A tyrosine on a loop stood out at one edge of the binding site on proteasome assembly chaperone 3 from Auxenochlorella protothecoides. An aspartate and an arginine followed it in the same loop, and beside them lay strands rich in leucine, valine and phenylalanine. The binder was a nanobody (VHH) of 114 residues. All structures and binding effects described here were computed, and none is an experimental finding.

Target sequence: MGDGPESFPVRSRSLKISIQSEPADVFVSRYTDRVLVVISQLASFGTVLSTQREQVLGRGSTFKVDTLLGDRANPMPELCARQLAQSAADAGCDLPLLICLGLRPSAATLAGMRELLDAVAQHNIW

Starting nanobody: QVQLVETGGGLVQPGGSLRLSCTASGFTSPIHLMTWYRQAPGKQRELVAVITLVFDQTNYTDSVRGRFTISRDNTKNMVYLQMNSLKPEDTAVYYCNVNMTDSWGQGTQVTVSS

The two are predicted to dock like this:
Amino acid sequence: MGDGPESFPVRSRSLKISIQSEPADVFVSRYTDRVLVVISQLASFGTVLSTQREQVLGRGSTFKVDTLLGDRANPMPELCARQLAQSAADAGCDLPLLICLGLRPSAATLAGMRELLDAVAQHNIW
Amino acid sequence: QVQLVETGGGLVQPGGSLRLSCTASGFTSPIHLMTWYRQAPGKQRELVAVITLVFDQTNYTDSVRGRFTISRDNTKNMVYLQMNSLKPEDTAVYYCNVNMTDSWGQGTQVTVSS
């Protein structure tokens, strides 16, 4: 059943978690130069963000977050993206993230974000 | 190497429609994200529409929401952009991209004018 050279290691993970008592689908795929993260409770419109390591004395703990699509006036998606980037870095992943978020309003809160980040850490998706 | 070919652009009157197509080839890893960008003269390239292939989730920049529709053909590694109710401010060169790679095609010109 081995898949040959190209299948190892395409690091893709899919899982279903709960955020604020609603299901969320999580997909993570690692490419050579970035990681795609999709977190979806809705089938349509959300926010697309990118994270990039910011040069701070070589520590790598600070991230620039750009909103590529979505409401830039809403701070919760950018905060979520920054925390996801930090979680990835804590797990040893130093690649830029591309994050697609489609959260229900109840999950786009501090409580929902904490549940998301806890689930990400628990499942070690990086 | 990765090749992206955009087609379907042209000159159209305001209120008209166009359908853009993109063929992607030369990829050695799975495609999970397909996007359309546009670049008007003197402006930076901006993301217009995105589709995730794992959940068919879509998103659009505000100025095109409700007028443009991104879609894909799983069997052909093709992505489309249906553009309706076109406005002069939609005039730009349109580019597709997959997995947000650094590889770009030639783009296809869309011009909306009387």
């Amino acid at each position: 059943m081995g898949d040959g050279p190209e299948s190892f290691p395409v690091r893709s993970r899919s899982l279903k978690i709960s955020i604020q008592s609603e299901p969320a689908d999580v997909f993570v795929s690692r490419y050579t130069d970035r990681v795609l993260v999709v977190i979806s409770q809705l089938a349509s419109f959300g926010t697309v963000l990118s994270t990039q390591r910011e040069q701070v004395l070589g520590r790598g703990s600070t991230f620039k977050v750009d909103t590529l699509l979505g409401d830039r006036a809403n701070p919760m998606p950018e905060l979520c993206a920054r925390q996801l980037a930090q979680s990835a870095a804590d797990a040893g992943c130093d690649l830029p993230l591309l994050i697609c978020l489609g959260l229900r309003p109840s999950a786009a809160t501090l409580a929902g974000m904490r549940e998301l980040l806890d689930a990400v850490a628990q499942h070690n998706i990086w | 190497q990765v090749q992206l070919v955009e087609t379907g652009g042209g000159l159209v009157q305001p209120g008209g429609s166009l359908r853009l197509s993109c063929t992607a080839s030369g990829f050695t890893s799975p495609i999970h994200l397909m996007t359309w960008y546009r670049q008007a003269p003197g402006k930076q390239r901006e993301l217009v529409a995105v589709i995730t292939l794992v959940f068919d989730q879509t998103n659009y920049t505000d100025s095109v929401r409700g007028r443009f529709t991104i879609s894909r053909d799983n069997t052909k590694n093709m992505v489309y952009l249906q553009m309706n109710s076109l406005k002069p401010e939609d005039t730009a060169v349109y580019y597709c991209n997959v997995n947000m790679t650094d590889s770009w095609g030639q783009g296809t010109q869309v011009t909306v004018s009387s």

Residues are numbered sequentially along each chain, without an antibody numbering scheme. Initially, the binder's CDR1 lay against the target's Phe27, Tyr31, Leu36 and Leu98. CDR2 stretched from Phe27 across Val38 toward Phe45, CDR3 met Tyr31, Arg34 and Leu98, and the binder's framework residue Leu47 rested on target Leu68 and Leu69. Each variant carried one mutation and was compared with the parent, the best design up to that point.

## Variant 1: Ser29 to glutamate

With glutamate in place of Ser29 in the binder's CDR1, predicted affinity increased. Serine had only grazed the target's Tyr31. Glutamate lay against target Val10 and Tyr31 and hydrogen-bonded to both the backbone and side chain of Thr32. Its length probably let it reach a loop that serine could hardly use. This variant became the parent.

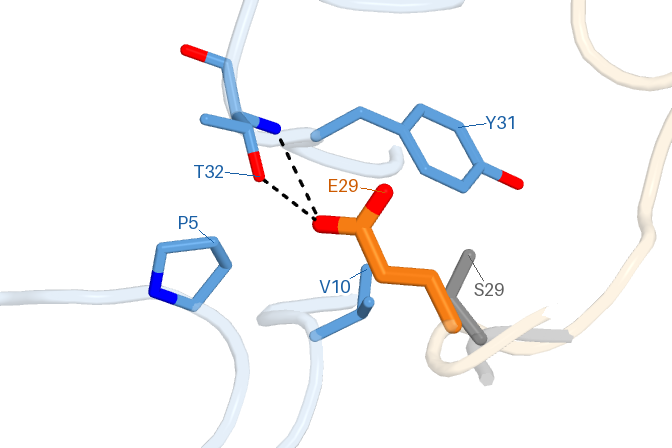
Glutamate in place of Ser29 near target Pro5, Val10, Tyr31 and Thr32, with the old side chain gray, the new one orange and target residues blue. In every panel, a dashed line is a polar contact in that particular model; the text counts only contacts that most of the models share.

## Variant 2: Glu29 to glycine

Glycine in place of the binder's Glu29 ranked worse. With no side chain, the position lost its hold on target Val10, Tyr31 and Thr32. A new contact between binder Gln57 and target Ser44 apparently did not compensate, and glutamate stayed.

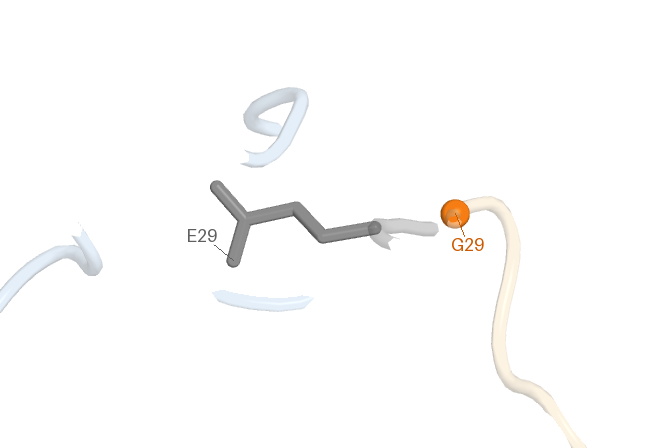
Glycine in place of Glu29, with the old binder laid onto the new pose and no target residue near enough to draw.

## Variant 3: Asn99 to aspartate

Aspartate in place of Asn99, in the binder's CDR3, was strongly disfavored by the calculation. Asparagine had rested against target Tyr31, whereas the variant could not be placed reliably on the target. The two side chains are similar in shape, so the added negative charge or the loss of the amide's hydrogen-bond donor may have been responsible.

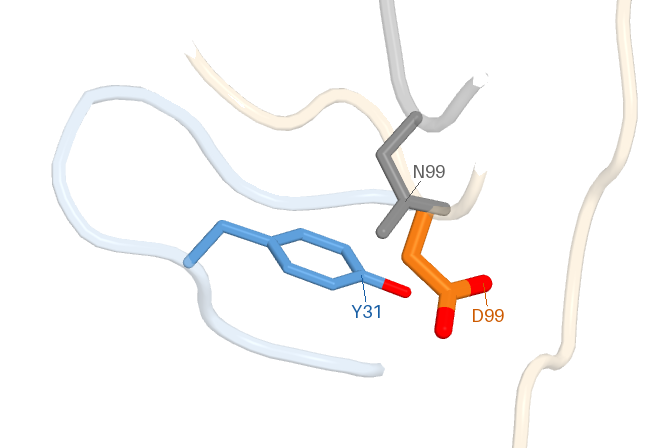
Aspartate in place of Asn99, beside target Tyr31.

## Variant 4: Leu33 to glutamate

Predicted affinity fell sharply with glutamate in place of Leu33 in the binder's CDR1. Leucine had nestled against target Leu36 and Leu98, and no dependable binding geometry emerged without it. A carboxylate there would presumably have to shed water with no polar partner in return.

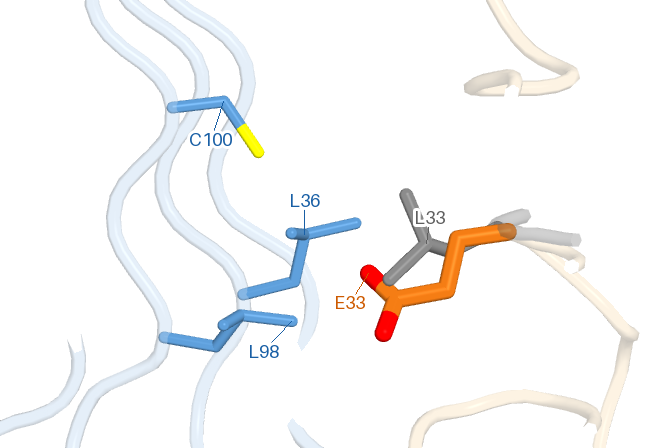
Glutamate in place of Leu33, with target Leu36, Leu98 and Cys100.

## Variant 5: Leu33 to isoleucine

Isoleucine in place of the binder's Leu33 ranked about the same as the parent. It met the same target residues, Leu36 and Leu98. Taken with the glutamate result, this suggested that hydrophobic character mattered more here than exact branching. Leucine was kept.

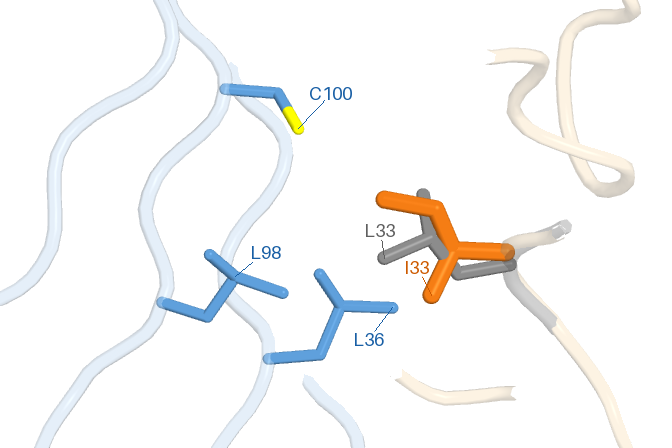
Isoleucine in place of Leu33, with target Leu36, Leu98 and Cys100.

## Variant 6: Val54 to alanine

Alanine in place of Val54, in the binder's CDR2, decreased predicted affinity. Both residues touched target Phe27, so the partner was unchanged. The smaller alanine probably covered less of the aromatic ring, and valine remained.

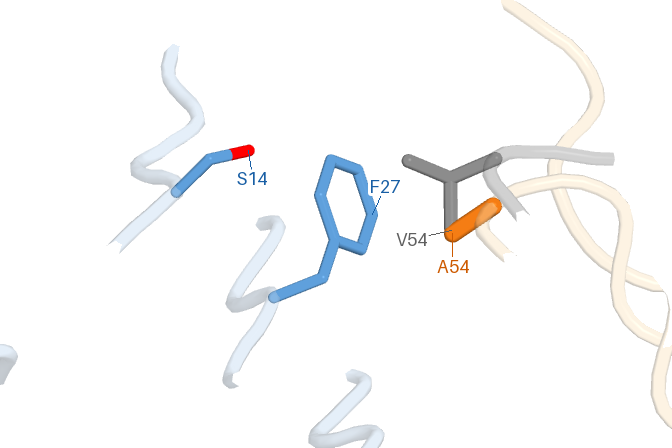
Alanine in place of Val54, near target Ser14 and Phe27.

## Variant 7: Asn59 to tryptophan

Tryptophan in place of Asn59 in the binder's CDR2 ranked far worse. Asparagine had hydrogen-bonded to the backbone of target Phe45 and Gly46 while touching Phe45 and Leu69. The variant's placement was too uncertain to assign contacts, but an indole may simply have been too bulky so near the target's backbone.

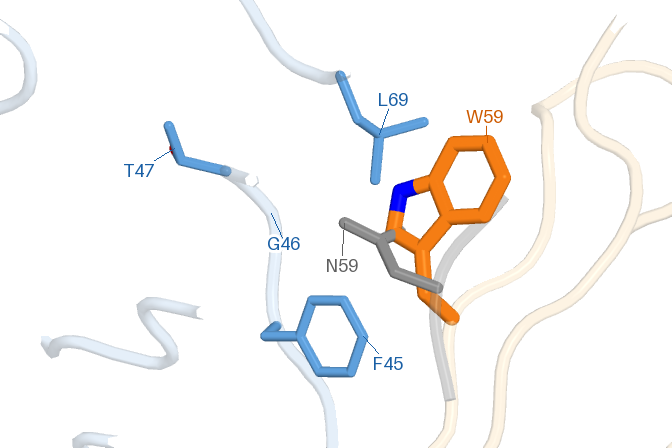
Tryptophan in place of Asn59, with target Phe45, Gly46, Thr47 and Leu69.

## Variant 8: His32 to arginine

The calculation heavily disfavored arginine in place of His32 in the binder's CDR1. Histidine had leaned on target Phe27 and hydrogen-bonded to the target's Ser29 and Tyr31. Arginine yielded no trustworthy model of the complex. A long, charged side chain probably could not replace a compact ring offering both packing and polar contacts.

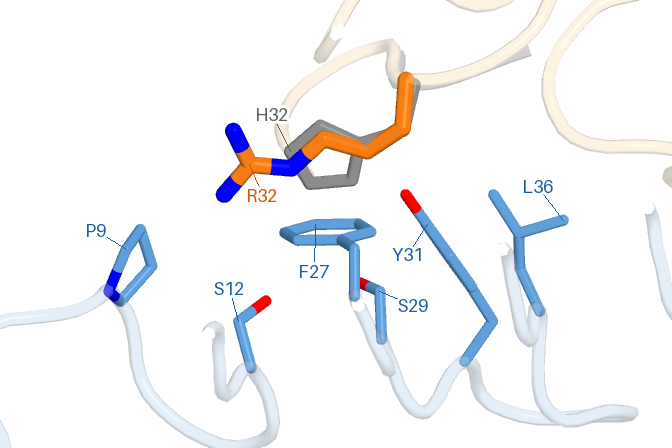
Arginine in place of His32, among target Pro9, Ser12, Phe27, Ser29, Tyr31 and Leu36.

## Variant 9: Asn59 to aspartate

Aspartate in place of the binder's Asn59 left predicted affinity essentially unchanged. It still touched target Phe45 but lost Leu69 and the hydrogen bonds to the Phe45 and Gly46 backbone. Those bonds therefore seemed dispensable, which pointed to size as the problem with tryptophan. The parent kept asparagine.

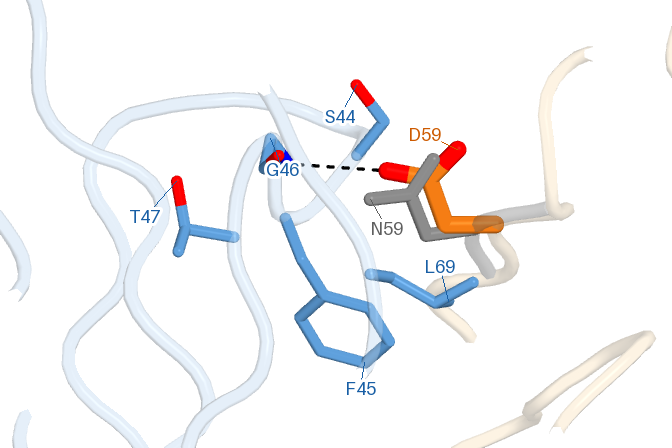
Aspartate in place of Asn59, near target Ser44, Phe45, Gly46, Thr47 and Leu69.

## Variant 10: Glu29 to threonine

Threonine in place of the binder's Glu29 was disfavored by the calculation. It retained target Val10 but gave up Tyr31 and the hydrogen bonds to Thr32. Serine, glycine and threonine had now all ranked below glutamate, consistent with a need for reach, although charge could also have contributed.

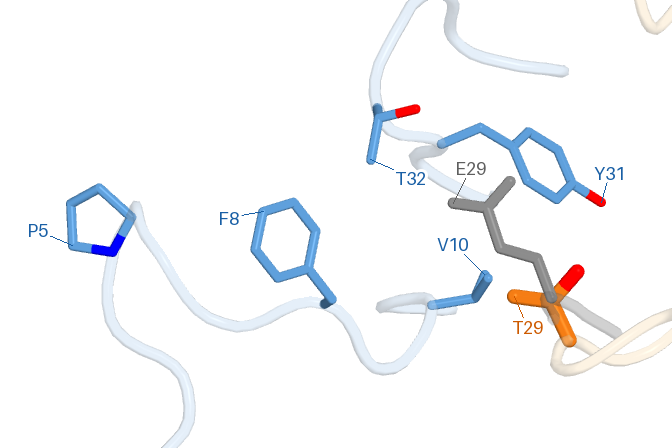
Threonine in place of Glu29, with target Pro5, Phe8, Val10, Tyr31 and Thr32.

## Variant 11: Phe55 to isoleucine

With isoleucine in place of Phe55 in the binder's CDR2, the design ranked far worse. The phenyl ring had spanned target Asp25, Phe27 and Val38, and without it the model found no convincing arrangement. Hydrophobicity alone seemed insufficient, perhaps because this strand surface called for a broad, flat side chain.

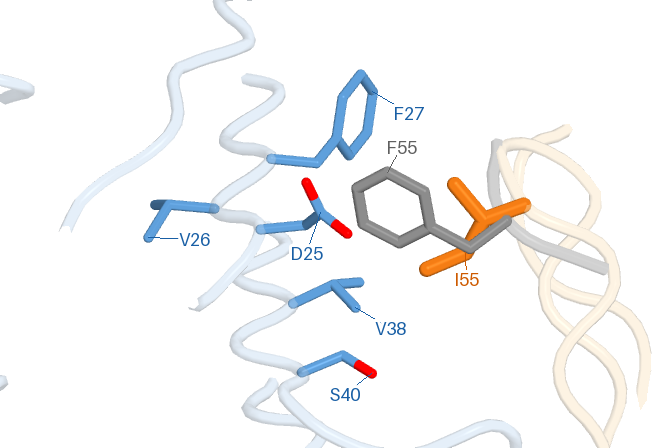
Isoleucine in place of Phe55, over target Asp25, Val26, Phe27, Val38 and Ser40.

## Variant 12: Met100 to isoleucine

Isoleucine in place of Met100, in the binder's CDR3, was favored by the calculation. It preserved the backbone hydrogen bond to target Arg34 and the contact with Leu98, while losing methionine's packing against Arg34. These contacts did not explain the gain, though a less flexible side chain may have cost less to order. The mutation was carried forward.

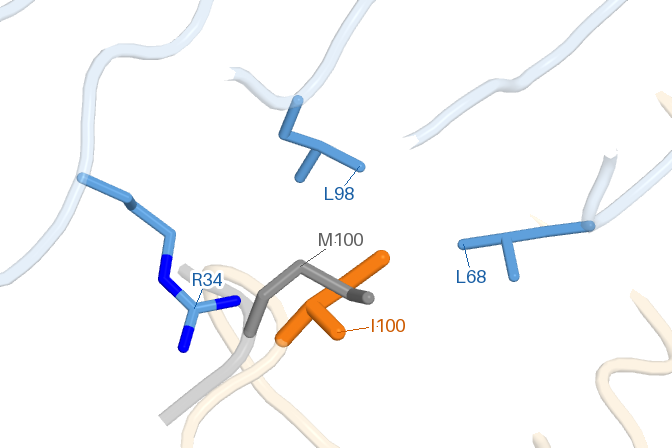
Isoleucine in place of Met100, with target Arg34, Leu68 and Leu98.

## Variant 13: Thr101 to arginine

Predicted affinity increased with arginine in place of Thr101 in the binder's CDR3. Threonine had only brushed target Arg34. Arginine formed a salt bridge with target Asp33 and lay against Arg34, the attraction apparently outweighing the nearby like charge.

Other contacts shifted too. Binder Pro30, His32 and Leu33 gained target Tyr31, Leu36 and Cys100, respectively. Binder Glu29 lost its hydrogen bonds to target Thr32, and binder Asn99 no longer rested on Tyr31. This variant became the parent.

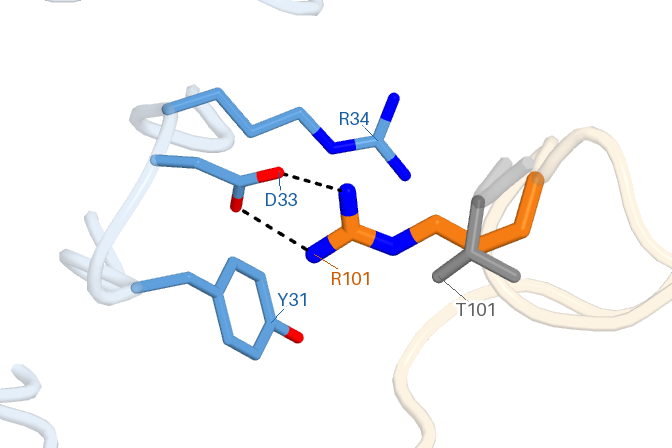
Arginine in place of Thr101, beside target Tyr31, Asp33 and Arg34.

## Variant 14: Asp102 to asparagine

Asparagine in place of Asp102 in the binder's CDR3 ranked worse. Neither residue made lasting contact with the target, so the effect was probably indirect. Binder Glu29 regained a hydrogen bond to the target's Thr32 backbone. However, binder Pro30 lost target Tyr31, binder Gln57 lost its packing against target Ser40, and binder Thr58 lost a backbone hydrogen bond with target Ala43. Aspartate was retained.

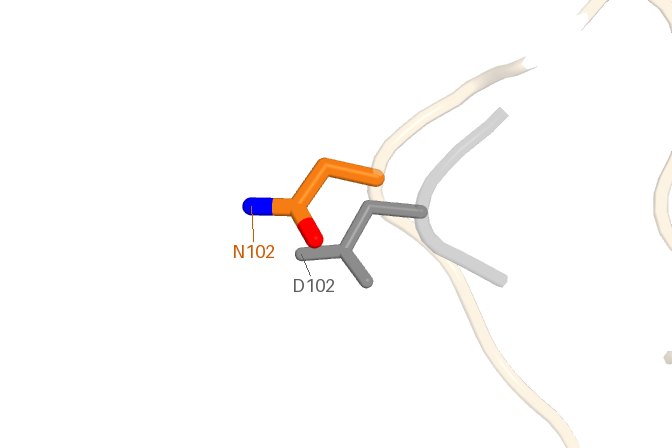
Asparagine in place of Asp102, with no target residue close enough to be shown.

## Variant 15: Arg101 to tyrosine

Tyrosine in place of the binder's Arg101 caused a large decrease in predicted affinity. It made no steady contact of its own, and the salt bridge to target Asp33 disappeared. Binder Pro30 and His32 lost their packing against target Tyr31 and Leu36, respectively. Binder Glu29 recovered its bonds to target Thr32 and binder Asn99 its contact with Tyr31, evidently too little to compensate. As with threonine, the result suggested that positive charge suited this position, and arginine stayed.

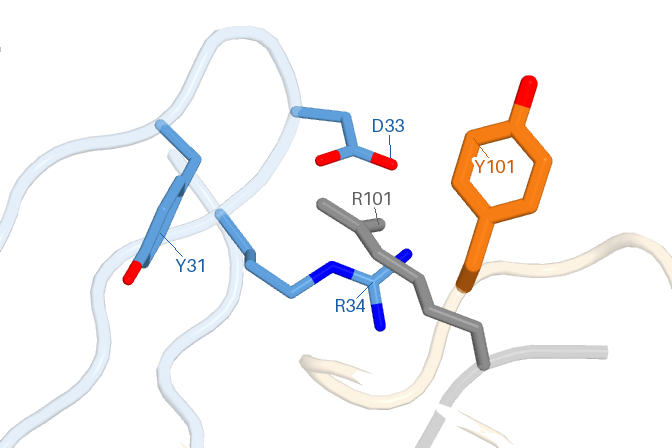
Tyrosine in place of Arg101, beside target Tyr31, Asp33 and Arg34.

## Variant 16: Thr52 to methionine

The calculation showed no clear preference for methionine in place of Thr52 in the binder's CDR2. Both side chains touched target Val38, Phe45 and Cys100, so the extra length brought no new partner. Elsewhere, binder Glu29 and Asn99 regained target Thr32 and Tyr31, respectively, while binder Pro30 lost Tyr31 and binder Leu33 lost Leu36. These changes may have offset one another. Threonine remained.

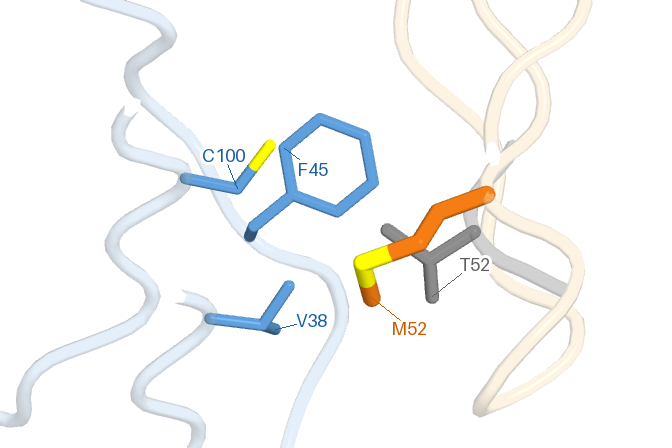
Methionine in place of Thr52, with target Val38, Phe45 and Cys100.

## Variant 17: Val54 to phenylalanine

Phenylalanine in place of the binder's Val54 ranked far worse. It still met target Phe27, but binder Pro30 lost its packing against target Tyr31 and binder Thr52 lost target Cys100. The larger ring may have nudged the nanobody out of position. Since alanine had also ranked worse, an intermediate size appeared to fit best, and valine was kept.

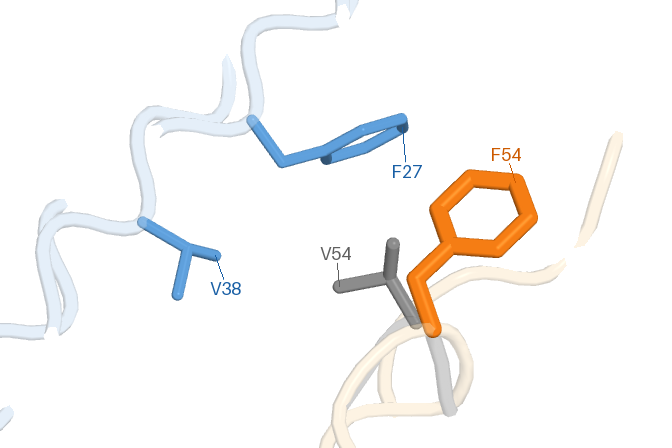
Phenylalanine in place of Val54, near target Phe27 and Val38.

## The resulting design

The best design was variant 13, which combined glutamate in place of Ser29, isoleucine in place of Met100 and arginine in place of Thr101. It ranked far better than the starting nanobody, and its modelled interface was moderately confident.

Final nanobody: QVQLVETGGGLVQPGGSLRLSCTASGFTEPIHLMTWYRQAPGKQRELVAVITLVFDQTNYTDSVRGRFTISRDNTKNMVYLQMNSLKPEDTAVYYCNVNIRDSWGQGTQVTVSS

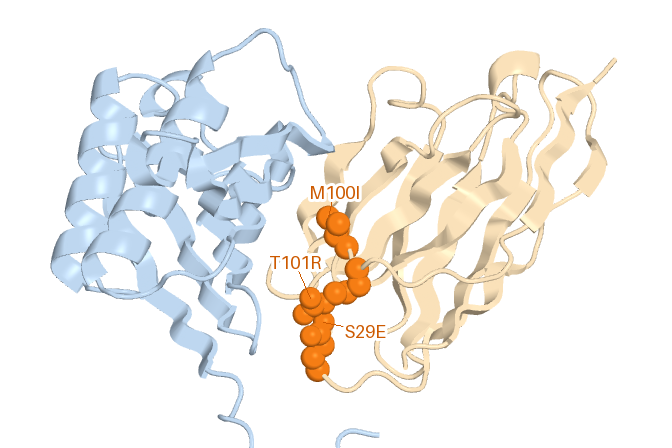
The whole final complex, with the target pale blue, the binder pale orange and side chains that differ from the start as orange spheres.

## What the predictions favored

On the target's strands, the predictions favored closely fitted, largely hydrophobic side chains. Binder Phe55 covered target Phe27 and Val38, with a medium-sized valine at 54 beside it. Target Leu36 and Leu98 suited leucine or isoleucine at binder position 33, and Leu98 suited isoleucine over methionine at 100. Histidine at binder position 32 linked target Phe27 and Tyr31. Near target Phe45, binder position 59 accepted compact asparagine or aspartate, and 52 accepted threonine or methionine.

At the target loop from Tyr31 to Arg34, the predictions favored long, charged side chains at two binder positions: arginine at 101 to pair with target Asp33, and glutamate at 29 to reach target Tyr31, although its bonds to Thr32 did not persist. They also favored keeping the binder's neutral Asn99 and its Asp102, despite the latter's lack of direct contact.

The substitutions most strongly disfavored were charged residues at binder positions 32, 33 and 99, bulky aromatics at 54 and 59, and replacements that removed the ring at 55 or the positive charge at 101.